A phenylalanine on a helix of the target, a LuxR family transcriptional regulator from Streptomycetaceae, lies amid a hydrophobic patch bordered by charged side chains. An 86-residue minibinder covers this site with its first and third helices.

Target sequence: MASPGKPLRLLIADDHTLFREGVTEILTAGGGMEVVGEARNGQEARDKAAELLPDVVVLDVEMPGQGARTTIPQLCRVSPRSRIVVLTMHDDVVLARELLGLGAGAYLVKGSTRHELVAAIHSVVVDRGPGHVILSVSQQGLDRVEQSSGNLLSVREREVLALTAQALSNSQIARRLSIAEGTVKRHLRNIYGKLGAVSRLDAVNKAVSASLVPPSQHNDEA

Starting binder: HNRTPAEKAWALKLLDNLAQDVLDGLKADDAAASKSAIENFEELFAEILNDFKDDSDEDLHMQFGHYLWLFEQLKQVYEDRMAARQ

In silico complex, binder last:
């Protein structure tokens, strides 16, 4: 995993001096990374990210002031090229999914080794696509999420379902979302499985009664 | 048995100082100091865990885990350095 050329530029955000300096040592010991700034809270992290434009912001969830839920979108706005890596003791897959959904590129929990941290940072920088995330949680945390969210619809699936509820054909959905009609059919198959639906109408009825689709009437204010 | 807030603060401060000693040894690239600091952390962390084993304060035990995690990663840096010098 050698990365020749300039080292990755890191901003470390953690309010505990020992832990911030310890993470710095952990990440810079092997070369290839340098810490260009430090922050003790979410506001400092935002301000320094805007100033320094780091490649990666390593963010602790427990910082005082603005929480990670507020800080992550702010970082994405002020330094959109920076990847955000959450590093925390919290083994909470629900929180991890939430923070990844807000723009974090990785969520790493207790048990992550130095090599895993370094590998994750390199990975999020190499793949800057918004749909590419790294999640490192315990199996116990994964089991809890699967039990409660096994039927959760993805973002794309919700978009397809919303258009289906508007009575668009597969061809019309495909055109609207700029995807292949075969892809729409695959999404609908997954949606039916997740909703336990036996037909297109059944899926629409279940989506409406479970409030899984946005109200379309608001857009018809005329 | 229940520990007092003063005893808890003392334990967290001691762990902070012990982990700082490990970090300082590594930042100085001083193998002997690092090794000594690592041994001290291991010995005294075990004593602290035993002293607080019956305390039900979940936040305290989470903080002990946080220091242990940091220590284990710093020890890994030390071990990698020693392996590279073979």
């Amino acid at each position: 995993m050698a990365s020749p050329g300039k080292p990755l530029r890191l901003l470390i955000a953690d309010d505990h001096t020992l832990f911030r300096e310890g993470v710095t040592e952990i990440l810079t010991a092997g070369g290839g990374m340098e810490v260009v700034g430090e922050a003790r809270n979410g506001q400092e992290a935002r301000d320094k990210a805007a100033e320094l434009l780091p490649d990666v912001v390593v963010l602790d969830v427990e910082m005082p002031g603005q929480g990670a839920r507020t800080t992550i979108p702010q970082l994405c706005r002020v330094s959109p090229r920076s990847r955000i890596v959450v590093l925390t003791m919290h083994d909470d897959v629900v929180l991890a999914r939430e923070l990844l959904g807000l723009g974090a590129g990785a969520y790493l929990v207790k048990g992550s080794t130095r090599h895993e941290l370094v590998a994750a940072i390199h990975s999020v920088v190499v793949d800057r696509g918004p749909g590419h995330v790294i999640l490192s949680v315990s199996q116990q945390g994964l089991d809890r999420v699967e039990q409660s969210s096994g039927n959760l619809l993805s973002v794309r699936e919700r978009e397809v379902l919303a258009l289906t509820a508007q009575a668009l054909s597969n061809s019309q959905i495909a055109r609207r979302l700029s995807i292949a009609e075969g892809t729409v059919k695959r999404h609908l198959r997954n949606i039916y499985g997740k909703l336990g639906a036996v037909s297109r109408l059944d899926a629409v009825n279940k989506a409406v009664s479970a409030s899984l689709v946005p109200p379309s009437q608001h857009n018809d204010e005329a | 048995h229940n520990r007092t807030p003063a005893e808890k603060a003392w334990a967290l401060k001691l762990l902070d100082n012990l982990a700082q000693d490990v970090l300082d040894g590594l930042k100085a690239d001083d193998a002997a100091a690092s090794k000594s600091a690592i041994e001290n952390f291991e010995e005294l962390f075990a004593e602290i865990l035993n002293d607080f084993k019956d305390d039900s304060d979940e936040d305290l035990h989470m903080q002990f885990g946080h220091y242990l995690w940091l220590f284990e990663q710093l020890k890994q840096v030390y071990e990698d350095r020693m392996a590279a010098r073979q």

All structures and outcomes here are computed predictions, and none has been checked by experiment. Each candidate makes one substitution in the parent, the best design up to that point.

## Candidate 1: Q76E

Binder Gln76, on helix 3, only grazes target His115. With Q76E the modelled interaction is essentially unchanged, and the starting design remains the parent. The glutamate brushes target Arg114 and His115, probably too loosely for its charge to matter.

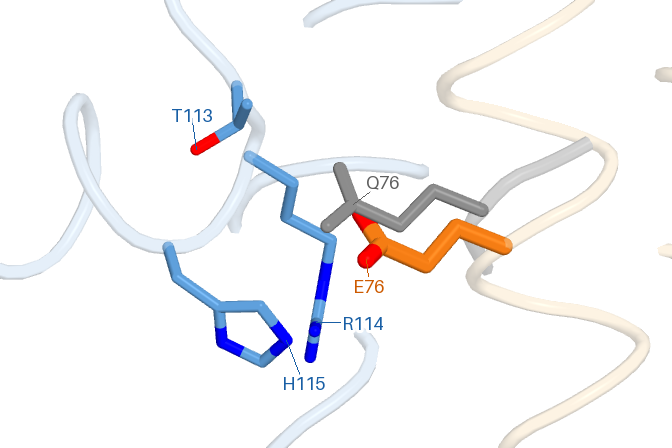
Q76E, with the old side chain in gray, the new one in orange, and target Thr113, Arg114 and His115 in blue. Each close-up shows one of several predicted models, with close polar atoms joined by dashes; the text follows the consensus of the predictions, so the two can differ.

## Candidate 2: Q73G

Q73G removes a helix 3 side chain that rests against target Ile26 and Thr113 and hydrogen-bonds to the backbone of Arg114. The modelled interaction gets stronger, and this candidate becomes the parent. Gly73 makes only faint contact with Ile26 and Arg114, but the binder shifts and its Gln76 settles against Arg114. Removing bulk may allow a fit worth more than the lost hydrogen bond.

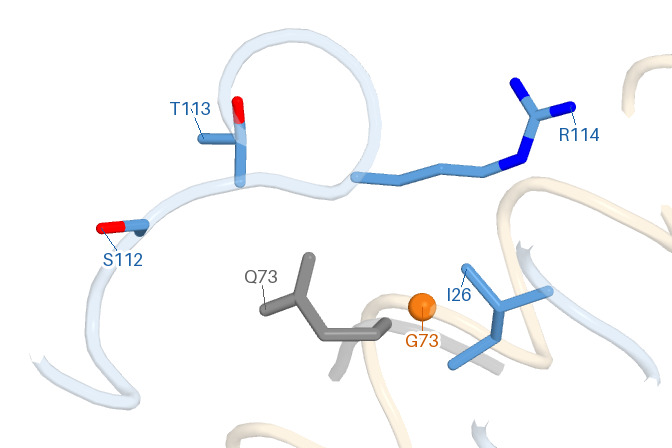
Q73G beside target Ile26, Ser112, Thr113 and Arg114.

## Candidate 3: W69E

Binder Trp69, on helix 3, nestles among target Val23, Leu87, Lys110 and Gly111 and hydrogen-bonds to the Ser112 backbone. W69E makes the modelled interaction far weaker, so tryptophan stays.

Glu69 finds no lasting partner. On helix 1, binder Asp16, Leu23 and Leu26 lose contacts with target His16, Gly22 and Glu25, respectively, although binder Asn40 gains a hydrogen bond to target Lys185. A small charged group presumably cannot replace a broad ring in this largely nonpolar pocket.

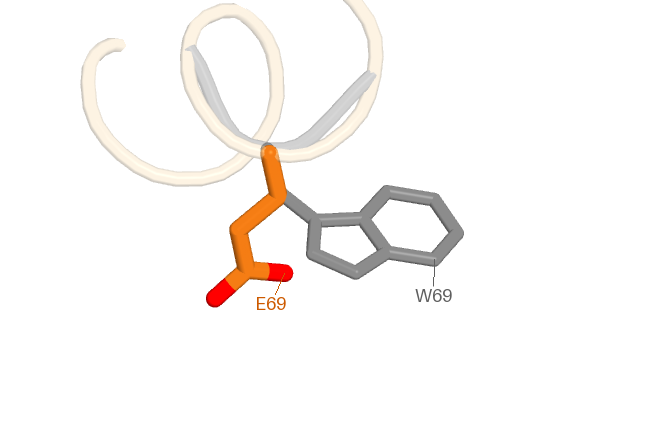
W69E, with the parent laid onto the candidate's pose.

## Candidate 4: W69Q

W69Q puts a neutral amide in place of the same pocket-filling ring. Again the modelled interaction is much weaker, and the parent stands. Gln69 merely skims target Met89, Val109, Gly111 and Ser112. Binder Asn40 again bonds to target Lys185, while binder Asp16 loses its bond to target His16. Since the neutral replacement also suffers, losing the ring is a likelier cause than charge alone.

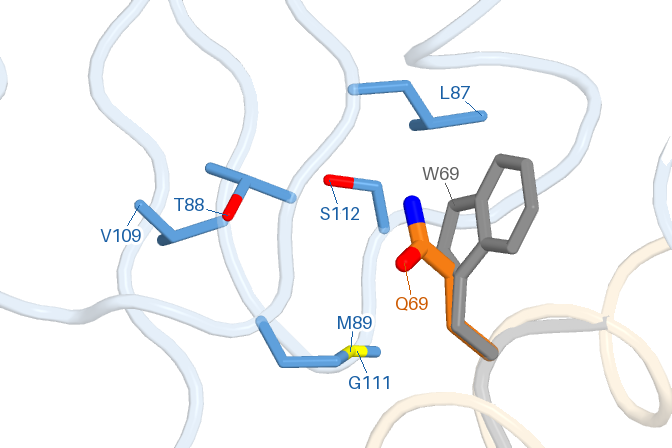
W69Q among target Leu87, Thr88, Met89, Val109, Gly111 and Ser112.

## Candidate 5: V77F

Binder Val77, further along helix 3, sits against target Ile26 and Ala29. V77F weakens the modelled interaction sharply and is dropped. The binder cannot be placed reliably, so there are no new contacts to interpret. An aromatic ring may simply be too large where the two helices meet.

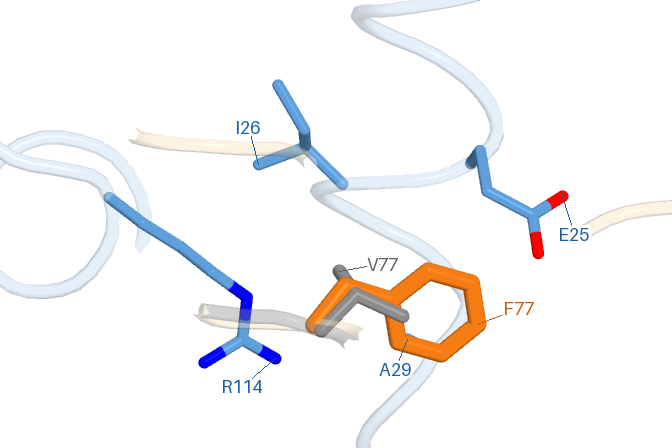
V77F laid onto the parent's pose, near target Glu25, Ile26, Ala29 and Arg114.

## Candidate 6: G73Y

G73Y adds an aromatic side chain where binder Gly73 lightly touches target Ile26 and Arg114. The modelled interaction becomes far weaker, and glycine is retained. No dependable pose emerges, but the order of glycine, then glutamine, then tyrosine suggests that this position has little room.

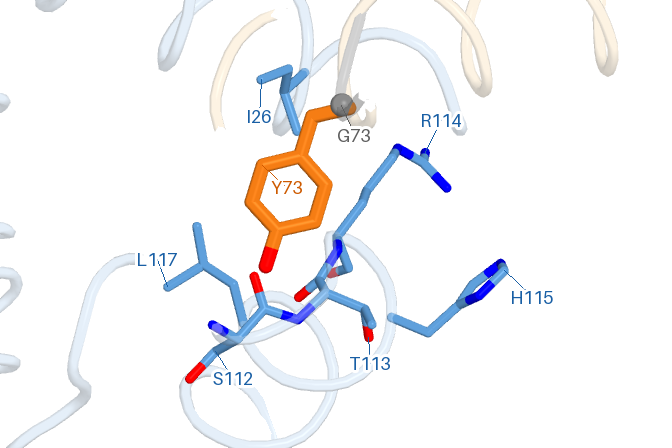
G73Y laid onto the parent's pose, with target residues including Ile26, Thr113, Arg114 and Leu117.

## Candidate 7: M62A

Binder Met62, on helix 3, leans on Met89 in a target loop. Trimming it with M62A gives a weaker modelled interaction, so the parent is kept. Alanine scarcely reaches Met89, which suggests that methionine's length supplies useful hydrophobic contact.

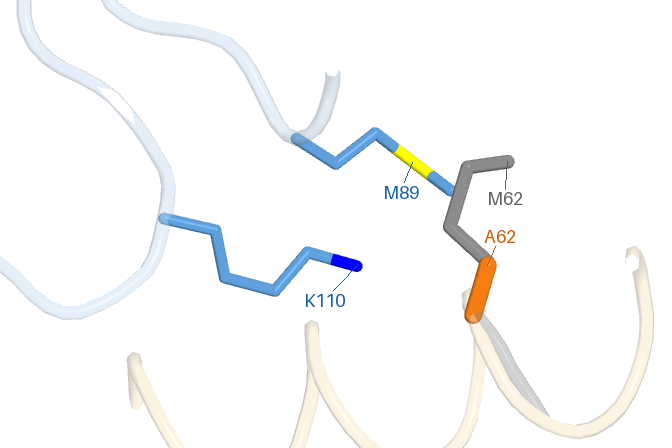
M62A near target Met89 and Lys110.

## Candidate 8: R81Y

R81Y replaces a helix 3 arginine that forms a salt bridge with target Glu25. The modelled interaction holds about level, and the substitution is not adopted. The pose moves, and Tyr81 has no consistent contact with the target. The salt bridge may contribute little, or the shift may offset its loss.

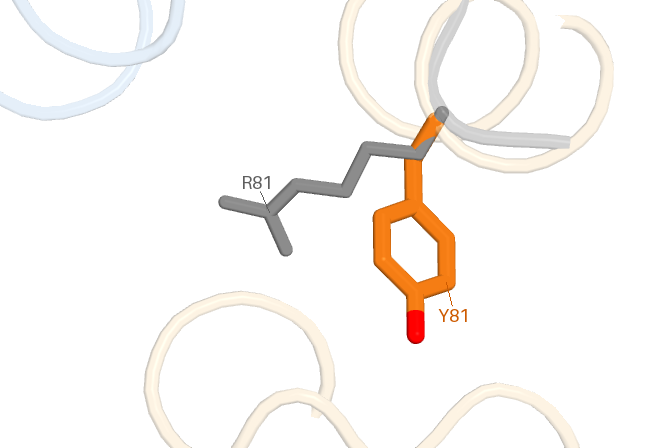
R81Y, with the parent superimposed on the candidate's pose.

## Candidate 9: D80N

Binder Asp80, on helix 3, forms a salt bridge with target Arg114, and D80N removes its charge while nearly preserving its shape. The result is a far weaker modelled interaction, so aspartate stays. The candidate's placement is too uncertain to show contacts, but so conservative a change points to the charge pairing as the important feature.

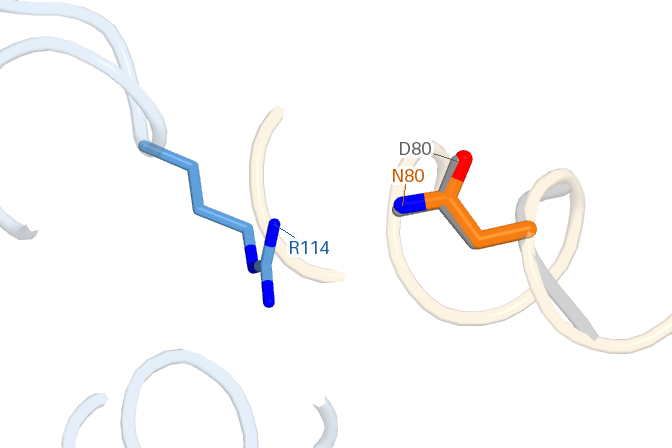
D80N laid onto the parent's pose, beside target Arg114.

## Candidate 10: Q76R

In the current parent, Gln76 lies against target Arg114 and His115. With Q76R the modelled interaction weakens greatly, and the candidate is set aside. The binder shifts, leaving Arg76 in only glancing contact with Arg114. Repulsion between the arginines is plausible, and would fit the earlier tolerance of glutamate here.

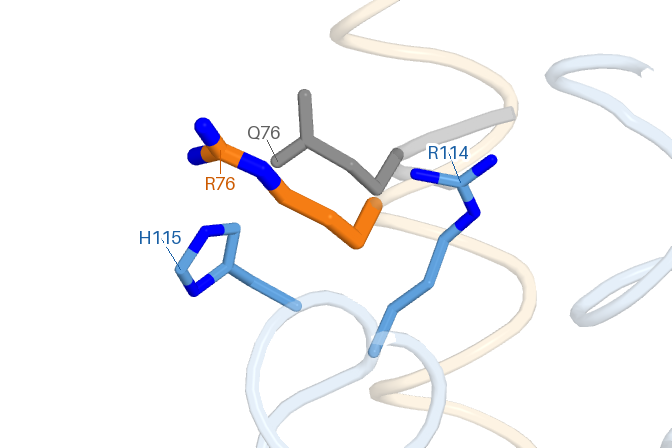
Q76R alongside target Arg114 and His115.

## Candidate 11: D16I

On helix 1, D16I replaces the aspartate that hydrogen-bonds to His16 in a target loop. The modelled interaction gets much weaker, leaving the parent in place. Ile16 packs against target Leu18 instead, but its side chain cannot hydrogen-bond, and the nonpolar contact apparently fails to compensate.

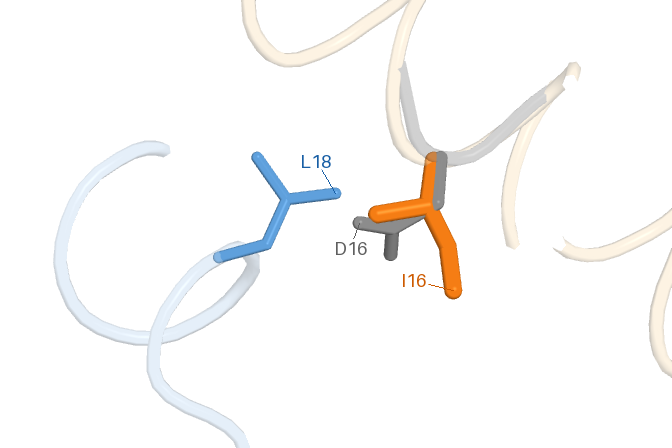
D16I next to target Leu18.

## Candidate 12: A19L

Binder Ala19, also on helix 1, contacts target Leu18. Enlarging it through A19L weakens the modelled interaction, so alanine is kept. Leu19 still meets Leu18, but binder Tyr67 no longer does. The longer side chain seems to displace an existing contact rather than add one.

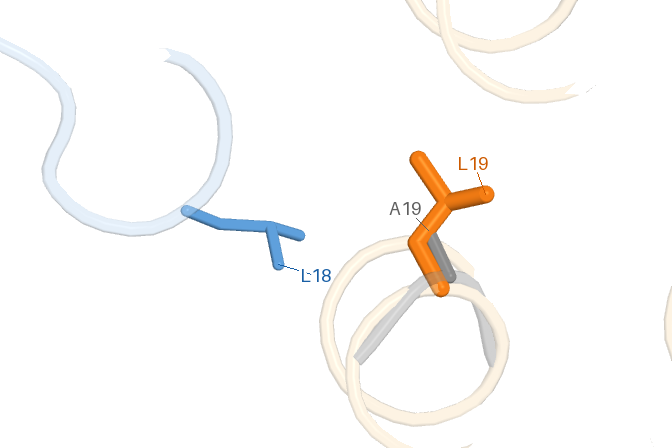
A19L beside target Leu18.

## Candidate 13: V77W

V77W puts tryptophan where the binder's valine meets target Ile26 and Ala29. A far weaker modelled interaction follows, and valine remains. As with phenylalanine, no trustworthy pose is found, which supports the inference that large rings do not fit here.

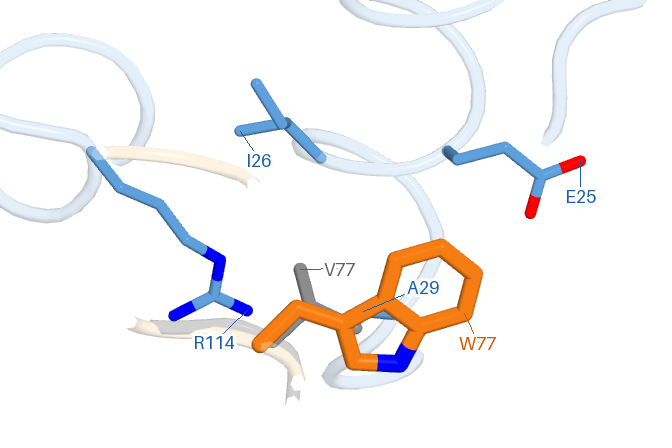
V77W with target Glu25, Ile26, Ala29 and Arg114.

## Candidate 14: H66E

Binder His66, on helix 3, lies against target Phe19, Met89 and Lys110 and hydrogen-bonds to that lysine. H66E makes the modelled interaction far stronger, and this candidate becomes the parent.

The pose adjusts, and Glu66 keeps the same packing partners while forming a salt bridge with Lys110. That pairing probably explains the gain, apparently outweighing any repulsion from the nearby target Asp60.

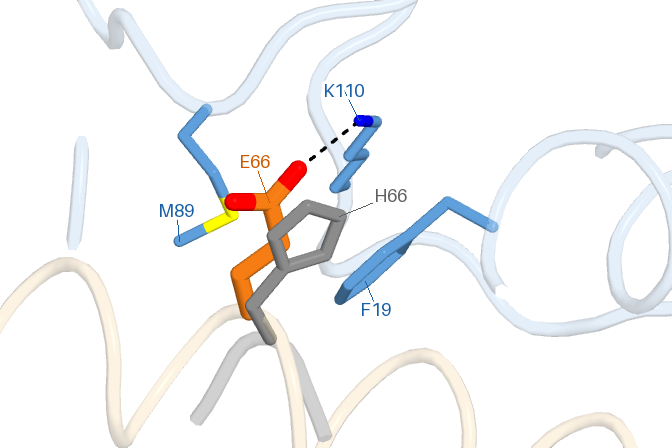
H66E among target Phe19, Met89 and Lys110.

## Candidate 15: Q76E

Q76E returns in a parent carrying Q73G/H66E, whose Gln76 rests on target Arg114 and His115. The modelled interaction is about as strong as before, so glutamine stays. In a shifted pose, Glu76 packs against Arg114 and hydrogen-bonds to its backbone, but gives up the packing on His115. These changes may roughly cancel.

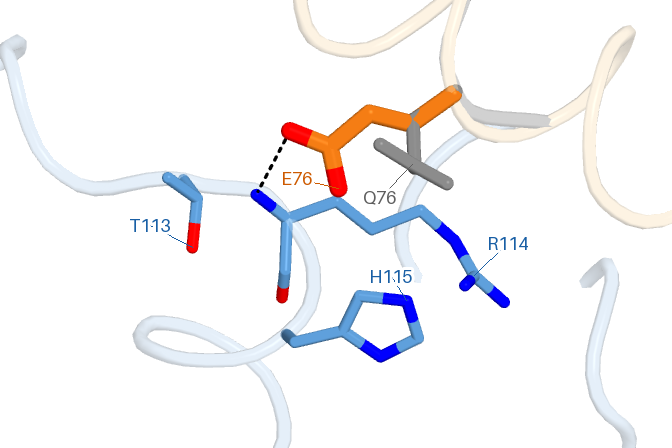
Q76E near target Thr113, Arg114 and His115.

## The resulting design

The best design overall is candidate 14, Q73G/H66E. Its interface is confidently predicted, and its modelled interaction is far stronger than the starting binder's.

Final binder: HNRTPAEKAWALKLLDNLAQDVLDGLKADDAAASKSAIENFEELFAEILNDFKDDSDEDLHMQFGEYLWLFEGLKQVYEDRMAARQ

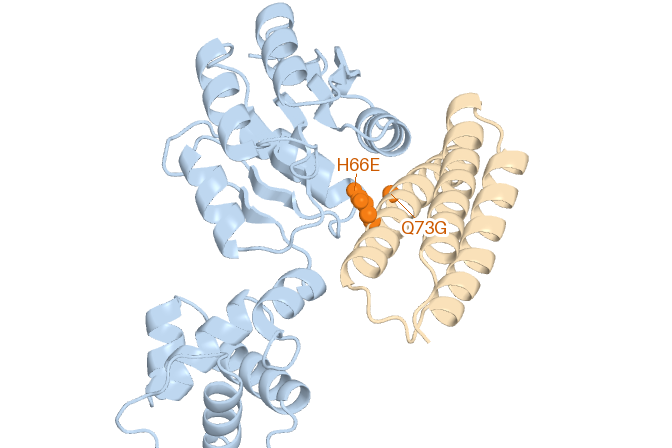
The whole final complex, with the target in pale blue, the binder in pale orange and the side chains that differ from the start as orange spheres.

## What this target wants

The predictions favor a hydrophobic center built on binder Trp69, in the pocket by target Val23 and Leu87, with a long side chain such as binder Met62 reaching target Met89. Binder Leu23, Tyr67, Leu70 and Leu74 cover the target helix running from Leu18 to Ile26, although no candidate tests them.

Around that center, they favor acidic binder side chains: Glu66 for target Lys110, Asp80 for target Arg114, and Asp16 as a hydrogen-bond partner for target His16. Salt bridges are not equally valuable, since the one from binder Arg81 appears dispensable.

Where space seems tight, the predictions prefer compact binder residues: glycine at 73, valine at 77 and alanine at 19. They disfavor aromatic rings at 73 or 77, leucine at 19, smaller polar replacements for Trp69, and arginine at 76, where glutamine and glutamate serve about equally.